The target is human NACHT, LRR and PYD domains-containing protein 10 (NLRP10): SLVVLQGSAGTGKTTLARKMVLDWATGTLYPGRFDYVFYVSCKEVVLLLESKLEQLLFWCCGDNQAPVTEILRQPERLLFILDGFDELQRPFEEKLKKRGLSPKESLLHLLIRRHTLPTCSLLITTRPLALRNLEPLLKQARHVHILGFSEEERARYFSSYFTDEKQADRAFDIVQKNDILYKACQVPGICWVVCSWLQGQMERGKVVLETPRNSTDIFMAYVSTFLPPDDDGGCSELSRHRVLRSLCSLAAEGIQHQRFLFEEAELRKHNLDGPRLAAFLSSNDYQLGLAIKKFYSFRHISFQDFFHAMSYLVKEDQ

The starting binder is a 121-residue nanobody: EVQLVESGGGLVQPGGSLRLSCAASGFTFSNYAMAWYRQAPGKGRELVAGITSNGSTSWADSVKGRFTISRDNAKNTLYLQMNSLRPEDTAVYYCAAQYEAFYGFNFPRYWGQGTLVTVSS

The two are predicted to dock like this:
């Protein structure tokens, strides 16, 4: 069967997809139904060196001796979770098509079109925006919508995010006193940003006097907390504003070219030091043949969207 | 070099408690799902509990309500709090890591060396 799981940015699609894999592995979800469940990040599929199904399985299995023949013996007992179809890097796909070679997107498209492993089960997560690109590939798909956290789920999220019960209680109390902020935490991605912001404030010994009143304010509170203000005067202030403009430029260029992974050279093009910006950019090391390469992405797709929107304000001021 | 080093195993009476720790190095800990597996004498390894990079947890039915998995990304450490221990929990416990961009739990990417837990009177 094929299921499309859709929801707006930050509604917890990736969190749900990853928990499903874990729940399957522990025997809680689909007991006895699948012999293997594989999670594939569409954002990172460009990193596969070859377009063969064997290579995808090796990446999913953690060594290059995955028992490919055994795994593929009963395709009907396989589940592939293709997470983030909306994050597939289209300029890379088009370059490969022009060369008559479609290694990575060709494999995913063949899986989705049911040309490769037509009896396997698929779960595809996406934002609704990408449905127009996905629907022509689908045949018989069931659609599921994610709506966000219930009130109970929000309370549980705060309790699990903070290791200290008193910190969790304080953070949740602050959020509950602001109805707009509390409702915004229905979106798990926003809930994470809010928890991260409050944790950062508590670690810095600051007292939260005013709470953010909309999503822009929430992201600005996070930025203000983790991109330290310039204390030294004019030169330091220019340096801080330059870093913010560079993050906006990177995000805007990424969105323009539908790119969500960035090489270190691209960060240098924008004068960004990835390790210093860990609060905004995450990195992964990938073994690509004999080489290990580092790639960066915004910590959440919501950050890339936020900085992209902010870039229009920065552009206008110039 | 990647290393996963377990500690906290030992001999404990039925009904007792133990806390296992796993210190990780050589990779970006916050990008990995972490798990505890165990292997009793003469049996295969089985998944006991797991935790995603963002904190979602799951556990095998055999330990439901008795074991709690947690992680401290700042210290690159995975924990397993084991309460109400039973003789059938006797096993070597292994820390394992899965890279969350591409994974299946049948074949964890990294394994620790294991720590022995013995539950007997």
């Amino acid at each position: 069967s094929l299921v499309v799981l859709q929801g707006s940015a930050g509604t917890g699609k990736t969190t749900l997809a990853r928990k499903m894999v874990l729940d399957w592995a522990t025997g809680t979800l689909y007991p006895g139904r699948f012999d293997y469940v594989f999670y594939v990040s569409c954002k990172e599929v460009v990193l596969l060196l070859e377009s063969k199904l064997e290579q995808l399985l090796f990446w999913c299995c953690g060594d290059n001796q995955a028992p490919v023949t055994e795994i593929l013996r009963q395709p009907e007992r396989l589940l592939f979770i293709l997470d983030g179809f909306d994050e597939l890097q289209r300029p890379f796909e088009e370059k490969l098509k022009k060369r008559g070679l479609s290694p990575k997107e060709s494999l995913l498209h063949l899986l989705i079109r049911r040309h490769t492993l037509p009896t396997c089960s698929l779960l595809i997560t996406t934002r609704p925006l990408a449905l127009r690109n996905l629907e022509p590939l689908l045949k018989q798909a069931r659609h599921v919508h994610i709506l966000g956290f219930s009130e109970e789920e929000r309370a549980r999220y705060f309790s699990s995010y903070f290791t200290d019960e008193k910190q969790a209680d304080r953070a949740f109390d602050i959020v509950q006193k602001n109805d707009i902020l509390y409702k915004a935490c229905q979106v798990p991605g926003i809930c994470w940003v809010v928890c991260s912001w409050l944790q950062g404030q508590m670690e810095r010994g600051k007292v939260v006097l005013e709470t953010p009143r909309n999503s822009t304010d929430i992201f600005m509170a996070y930025v203000s907390t983790f991109l330290p203000p310039d204390d030294d005067g004019g030169c330091s202030e220019l340096s801080r504003h330059r870093v913010l403009r560079s993050l906006c430029s990177l995000a805007a260029e990424g969105i323009q070219h539908q790119r969500f992974l960035f090489e270190e050279a691209e960060l240098r093009k924008h004068n960004l030091d990835g390790p210093r910006l860990a609060a905004f950019l995450s990195s992964n090391d990938y073994q690509l043949g004999l080489a290990i390469k580092k790639f960066y992405s915004f910590r959440h797709i919501s950050f890339q969207d936020f900085f992209h929107a902010m870039s229009y304000l920065v552009k206008e001021d110039q | 070099e990647v290393q996963l080093v377990e500690s906290g195993g030992g001999l404990v009476q039925p009904g007792g408690s133990l806390r296992l720790s796993c210190a990780a190095s050589g990779f970006t800990f916050s990008n990995y799902a972490m798990a505890w597996y165990r292997q009793a004498p003469g049996k295969g390894r089985e998944l006991v509990a797991g935790i995603t990079s963002n904190g979602s947890t799951s556990w095998a039915d055999s330990v439901k309500g008795r074991f709690t998995i947690s992680r401290d990304n700042a210290k690159n450490t995975l924990y397993l709090q084991m309460n109400s221990l039973r003789p059938e929990d006797t096993a070597v416990y292994y820390c394992a890591a899965q890279y969350e961009a591409f994974y299946g739990f049948n074949f964890p990417r990294y394994w620790g060396q294991g720590t022995l837990v013995t539950v007997s009177s």

The nanobody's CDR2 lies against the target helix spanning T15 to T26. Its CDR3 pairs with the target strand carrying Y39 and S41 and sets aromatic side chains among the surrounding helices. Numbering is sequential along each chain and follows no antibody scheme.

All structures and binding changes here are computed predictions, not observations. Each trial starts from the best design so far, called the incumbent.

## Trial 1: S56→F

Binder S56, in CDR2, rests against target K19. The S56→F form is predicted to perform far worse than the incumbent. No reliable pose emerges, suggesting that this spot beside the helix cannot accommodate a rigid ring.

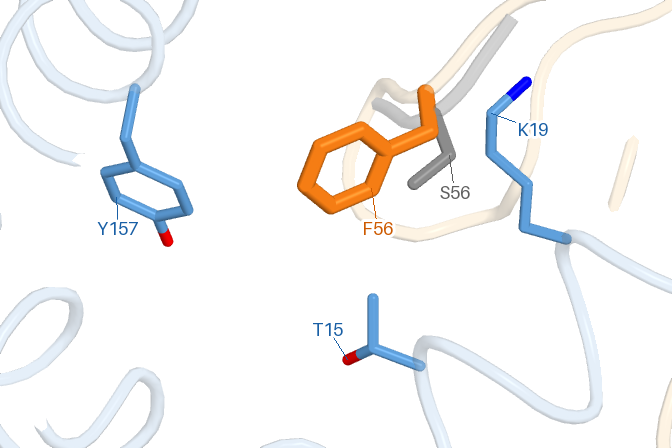
S56→F with target T15, K19 and Y157, showing the old side chain in gray, the new one in orange and target residues in blue. Only one of the repeated predictions is pictured each time, with dashes for its possible hydrogen bonds; the text follows the consensus of the predictions, so the two can differ.

## Trial 2: F107→W

Binder F107, in CDR3, sits against target C61 and P67. Applied to the incumbent, F107→W strongly disfavors predicted binding. The nanobody cannot be placed with confidence, perhaps because the larger indole overfills a space suited to a phenyl ring.

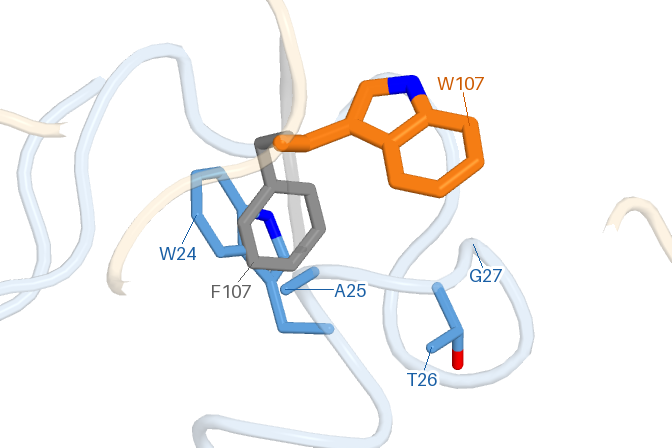
F107→W with target W24, A25, T26 and G27, the old binder overlaid on the new pose.

## Trial 3: S56→T

This replacement adds just a methyl group to the serine beside target K19. Checked in silico, S56→T looks like a large downgrade, with no dependable pose. Both threonine's branch and phenylalanine's ring may crowd the site, although the contacts do not explain so large an effect.

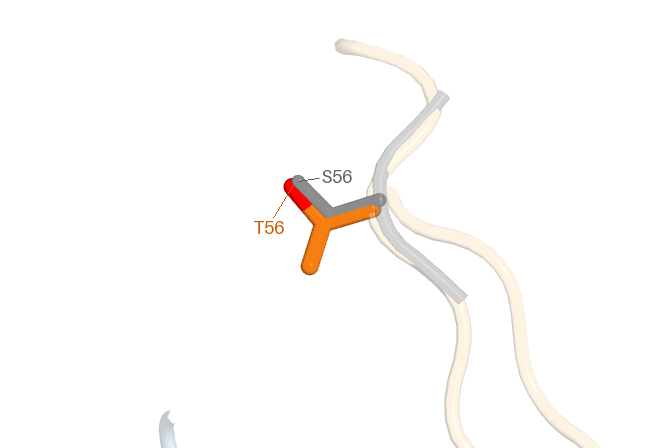
S56→T, with the old binder overlaid on the new pose.

## Trial 4: W59→Y

Binder W59, in CDR2, only grazes target T26 and T28. According to the prediction, the W59→Y variant binds slightly better, and it becomes the incumbent.

Tyrosine touches the same residues just as lightly, so local contacts offer no explanation. Elsewhere, binder T28 gains a hydrogen bond to target D285, while binder S56 loses its contact with target K19.

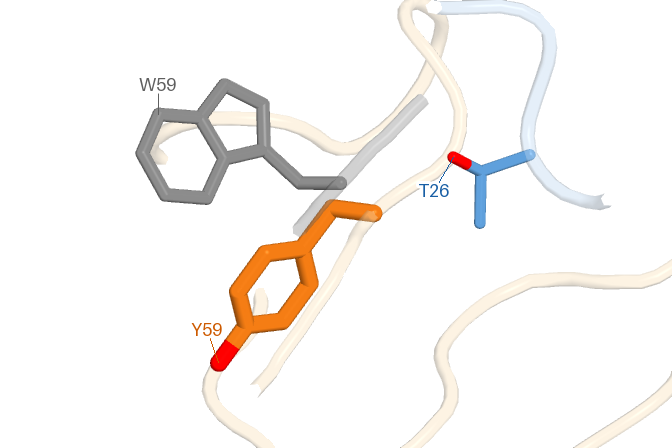
W59→Y with target T26.

## Trial 5: A101→Q

Binder A101, in CDR3, pairs backbone to backbone with target S41 and leans on target E44. The A101→Q form is predicted to perform worse than the incumbent and is dropped.

Glutamine keeps those contacts and adds hydrogen bonds to target R18 and S41, but binder T28 and N31 lose contact with target D285 and N284. The new bonds may not repay the cost of confining a flexible, polar side chain.

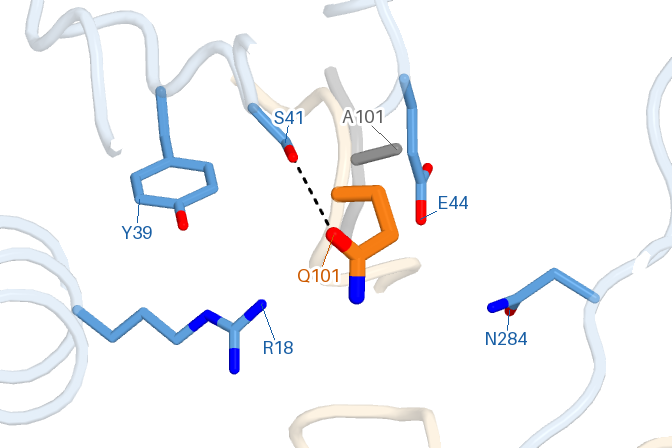
A101→Q with target R18, Y39, S41, E44 and N284.

## Trial 6: A101→G + F105→W

In CDR3, A101 gives up the methyl beside target E44, while F105, which lies on target L22 and A25, is enlarged. Applied to the incumbent, A101→G + F105→W favors predicted binding, and both are carried forward.

Glycine preserves the backbone bond to target S41, and tryptophan extends the hydrophobic contact to target V21. Broader packing or a more pliable loop could be responsible, but neither replacement is tested alone. The contacts lost in trial 5 disappear here too, so they seem dispensable.

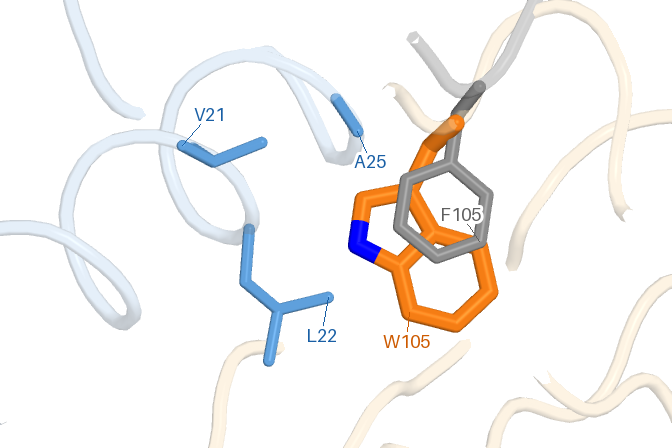
F105→W with target V21, L22 and A25.

## Trial 7: S56→Q + Y99→T

Binder S56 again touches target K19, while Y99 in CDR3 hydrogen-bonds to target E44 and Y286 and lies against N284. Checked in silico, S56→Q + Y99→T looks like a downgrade, so the incumbent stays.

Glutamine still reaches target K19, but threonine only skims target D285, Q287 and I292. The pose shifts, and CDR2 loses contacts with target T15 and R18. Losing tyrosine's reach is a plausible cause, though the glutamine may contribute.

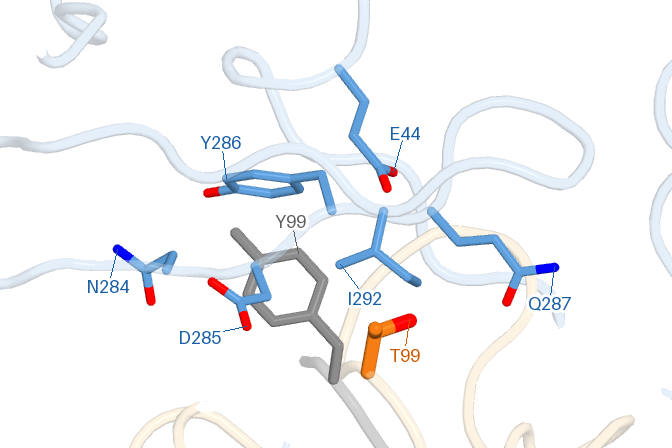
Y99→T with target E44, N284, D285, Y286, Q287 and I292.

## Trial 8: S58→I + W105→F

Binder S58, in CDR2, hydrogen-bonds to target D23 and T26, and binder W105 covers target V21, L22 and A25. According to the prediction, the S58→I + W105→F variant binds far worse than the incumbent.

No trustworthy pose results. Isoleucine is bulkier than serine and cannot supply its hydroxyl bonds. Since earlier designs tolerate F105, suspicion falls on I58, although this pair does not isolate it.

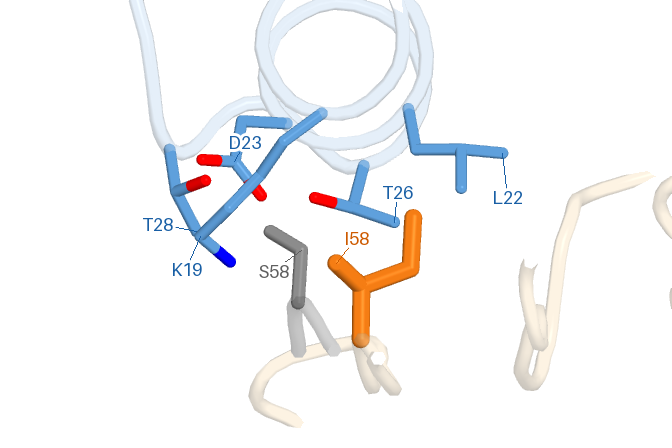
S58→I with target K19, L22, D23, T26 and T28.

## Trial 9: G104→S

Binder G104, in CDR3, makes only faint contact with target V37, F38 and C60. The G104→S form is predicted to perform on a par with the incumbent and is not kept.

Serine hydrogen-bonds to the backbones of target V37 and C60 and meets F38. There appears to be room for a side chain, but stripping water from the hydroxyl may offset the gain.

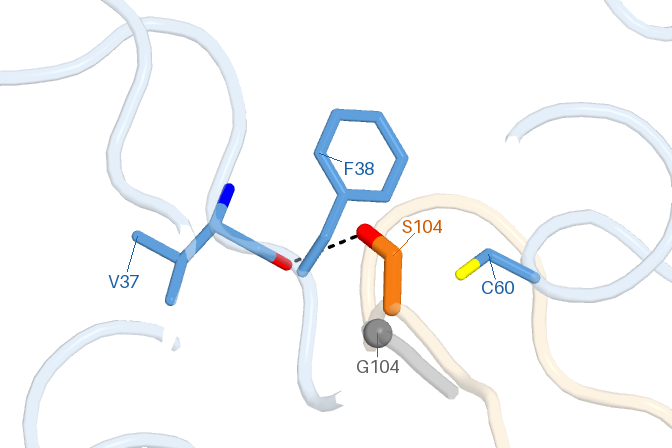
G104→S with target V37, F38 and C60.

## Trial 10: N31→F + W105→F

Binder N31, in CDR1, hydrogen-bonds to the backbone of target S283, while binder W105 rests on the target helix around L22. Applied to the incumbent, N31→F + W105→F strongly disfavors predicted binding and leaves the pose uncertain.

A phenyl ring cannot replace asparagine's hydrogen bond, which may explain the result. However, trial 8 also contains W105→F, so losing tryptophan could matter in both.

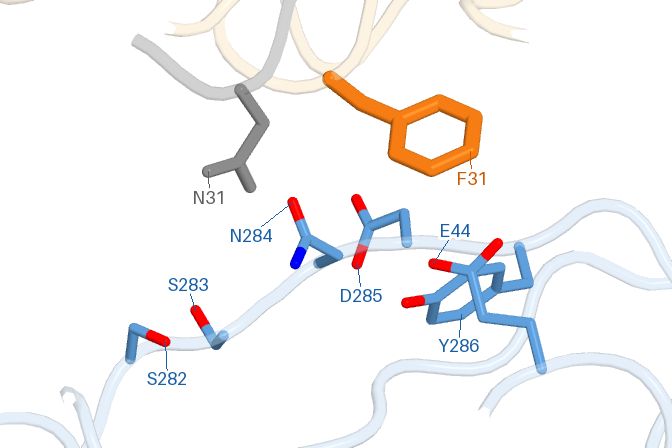
N31→F with target E44 and S282 through Y286.

## Trial 11: N54→E + G104→T

Binder N54, in CDR2, hydrogen-bonds to target T15, and binder G104 sits loosely beside target V37, F38 and C60. Checked in silico, N54→E + G104→T looks like an upgrade and gives the new incumbent.

Glutamate keeps the bond to target T15, and its backbone bonds to target Y157. Threonine engages target V37, F38 and C60 as serine does. Its branched side chain may fill the space better or steady the loop, but the two replacements cannot be credited separately.

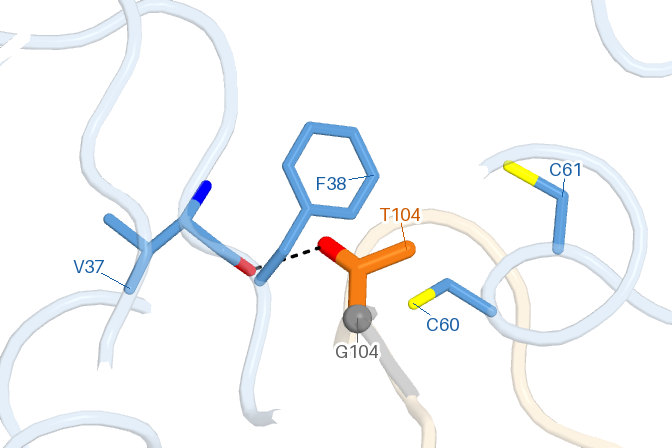
G104→T with target V37, F38, C60 and C61.

## Trial 12: G50→M + E100→W

Binder G50, in CDR2, scarcely reaches target L22, while E100 in CDR3 forms a salt bridge with target R18. According to the prediction, the G50→M + E100→W variant binds far worse than the incumbent.

Methionine settles against target L22, A25 and T26, and tryptophan against target E44, N284 and Y286. The salt bridge disappears, as do binder Y99's hydrogen bonds. Tryptophan seems to compete for the tyrosine's place, though methionine may share the blame.

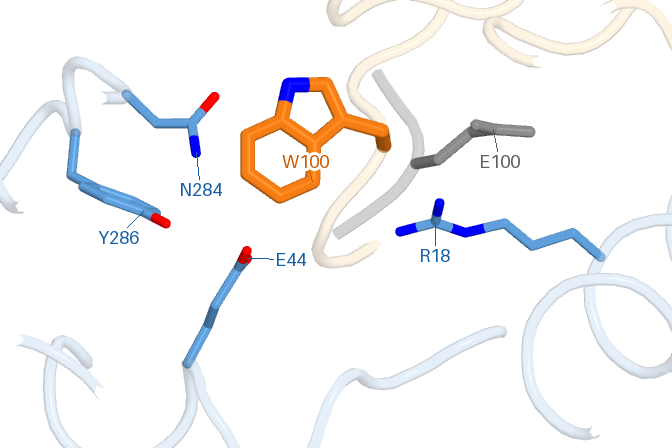
E100→W with target R18, E44, N284 and Y286.

## Trial 13: E54→S

Binder E54 hydrogen-bonds to target T15 and Y157. The E54→S form is predicted to perform about as well as the incumbent, which stays.

Serine loses both bonds and merely brushes target T15. Elsewhere, binder R109 gains a bond to the backbone of target W59, while binder Y99 loses its bond to target Y286. Either the changes balance or glutamate contributes little.

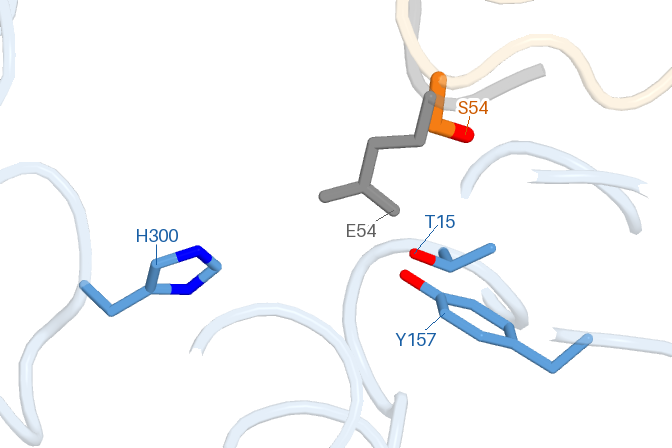
E54→S with target T15, Y157 and H300.

## Trial 14: E54→N + W105→E

Binder E54, bonded to target T15 and Y157, reverts to asparagine, while binder W105, on target V21, L22 and A25, becomes acidic. Applied to the incumbent, E54→N + W105→E strongly disfavors predicted binding.

No convincing pose is found. Earlier incumbents carry N54, so the likelier cause is the exchange of an aromatic ring for a charge against a hydrophobic patch.

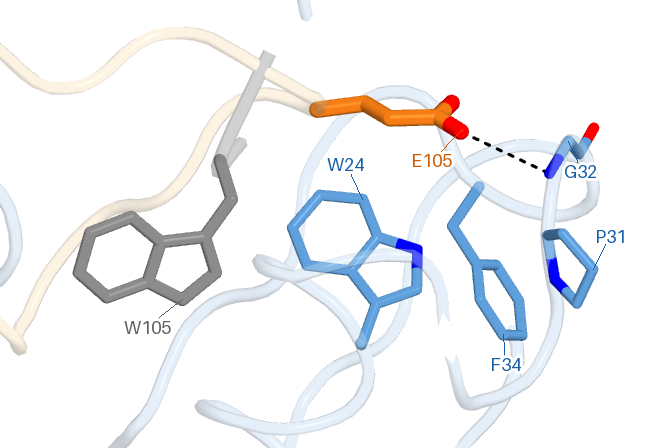
W105→E with target W24, P31, G32 and F34, the old binder overlaid on the new pose.

## What the predictions favor

The best design comes from trial 11 and carries N54→E + W59→Y + A101→G + G104→T + F105→W. Its interface is modelled with confidence, and it is predicted to bind far better than the start.

Its sequence is: EVQLVESGGGLVQPGGSLRLSCAASGFTFSNYAMAWYRQAPGKGRELVAGITSEGSTSYADSVKGRFTISRDNAKNTLYLQMNSLRPEDTAVYYCAAQYEGFYTWNFPRYWGQGTLVTVSS

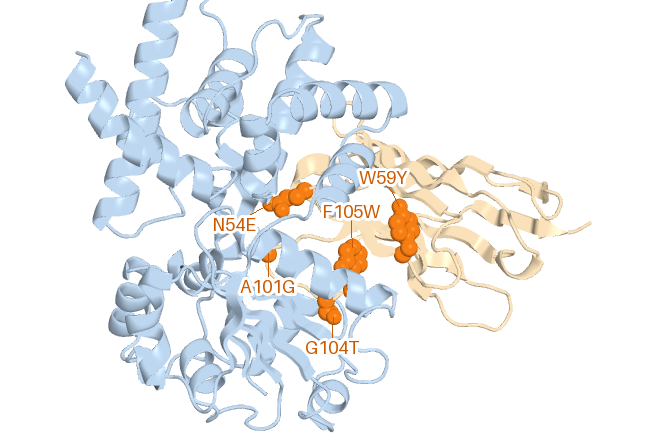
The final complex, with the target in pale blue, the binder in pale orange and side chains that differ from the start as orange spheres.

CDR3 carries most of the modelled interface. The predictions favor keeping Y99 to reach target E44 and Y286, an acidic residue at 100 opposite target R18, and a small residue at 101. The best combination also places threonine at 104 beside the target strand and tryptophan at 105 over target V21, L22 and A25, while retaining phenylalanine at 107. Binder F102, Y103 and N106 contribute further packing but are never varied.

In CDR2, the predictions favor serine at 56 and 58 against the target helix, with a slight preference for tyrosine at 59. Position 54 accepts several polar side chains.

They argue against bulk or branching at binder 56 and 58, a long side chain at 101, a charge at 105 and a larger ring at 107. Variants that trade polar contacts at binder 31, 58 or 100 for hydrophobic bulk also fare poorly, though each carries a second replacement.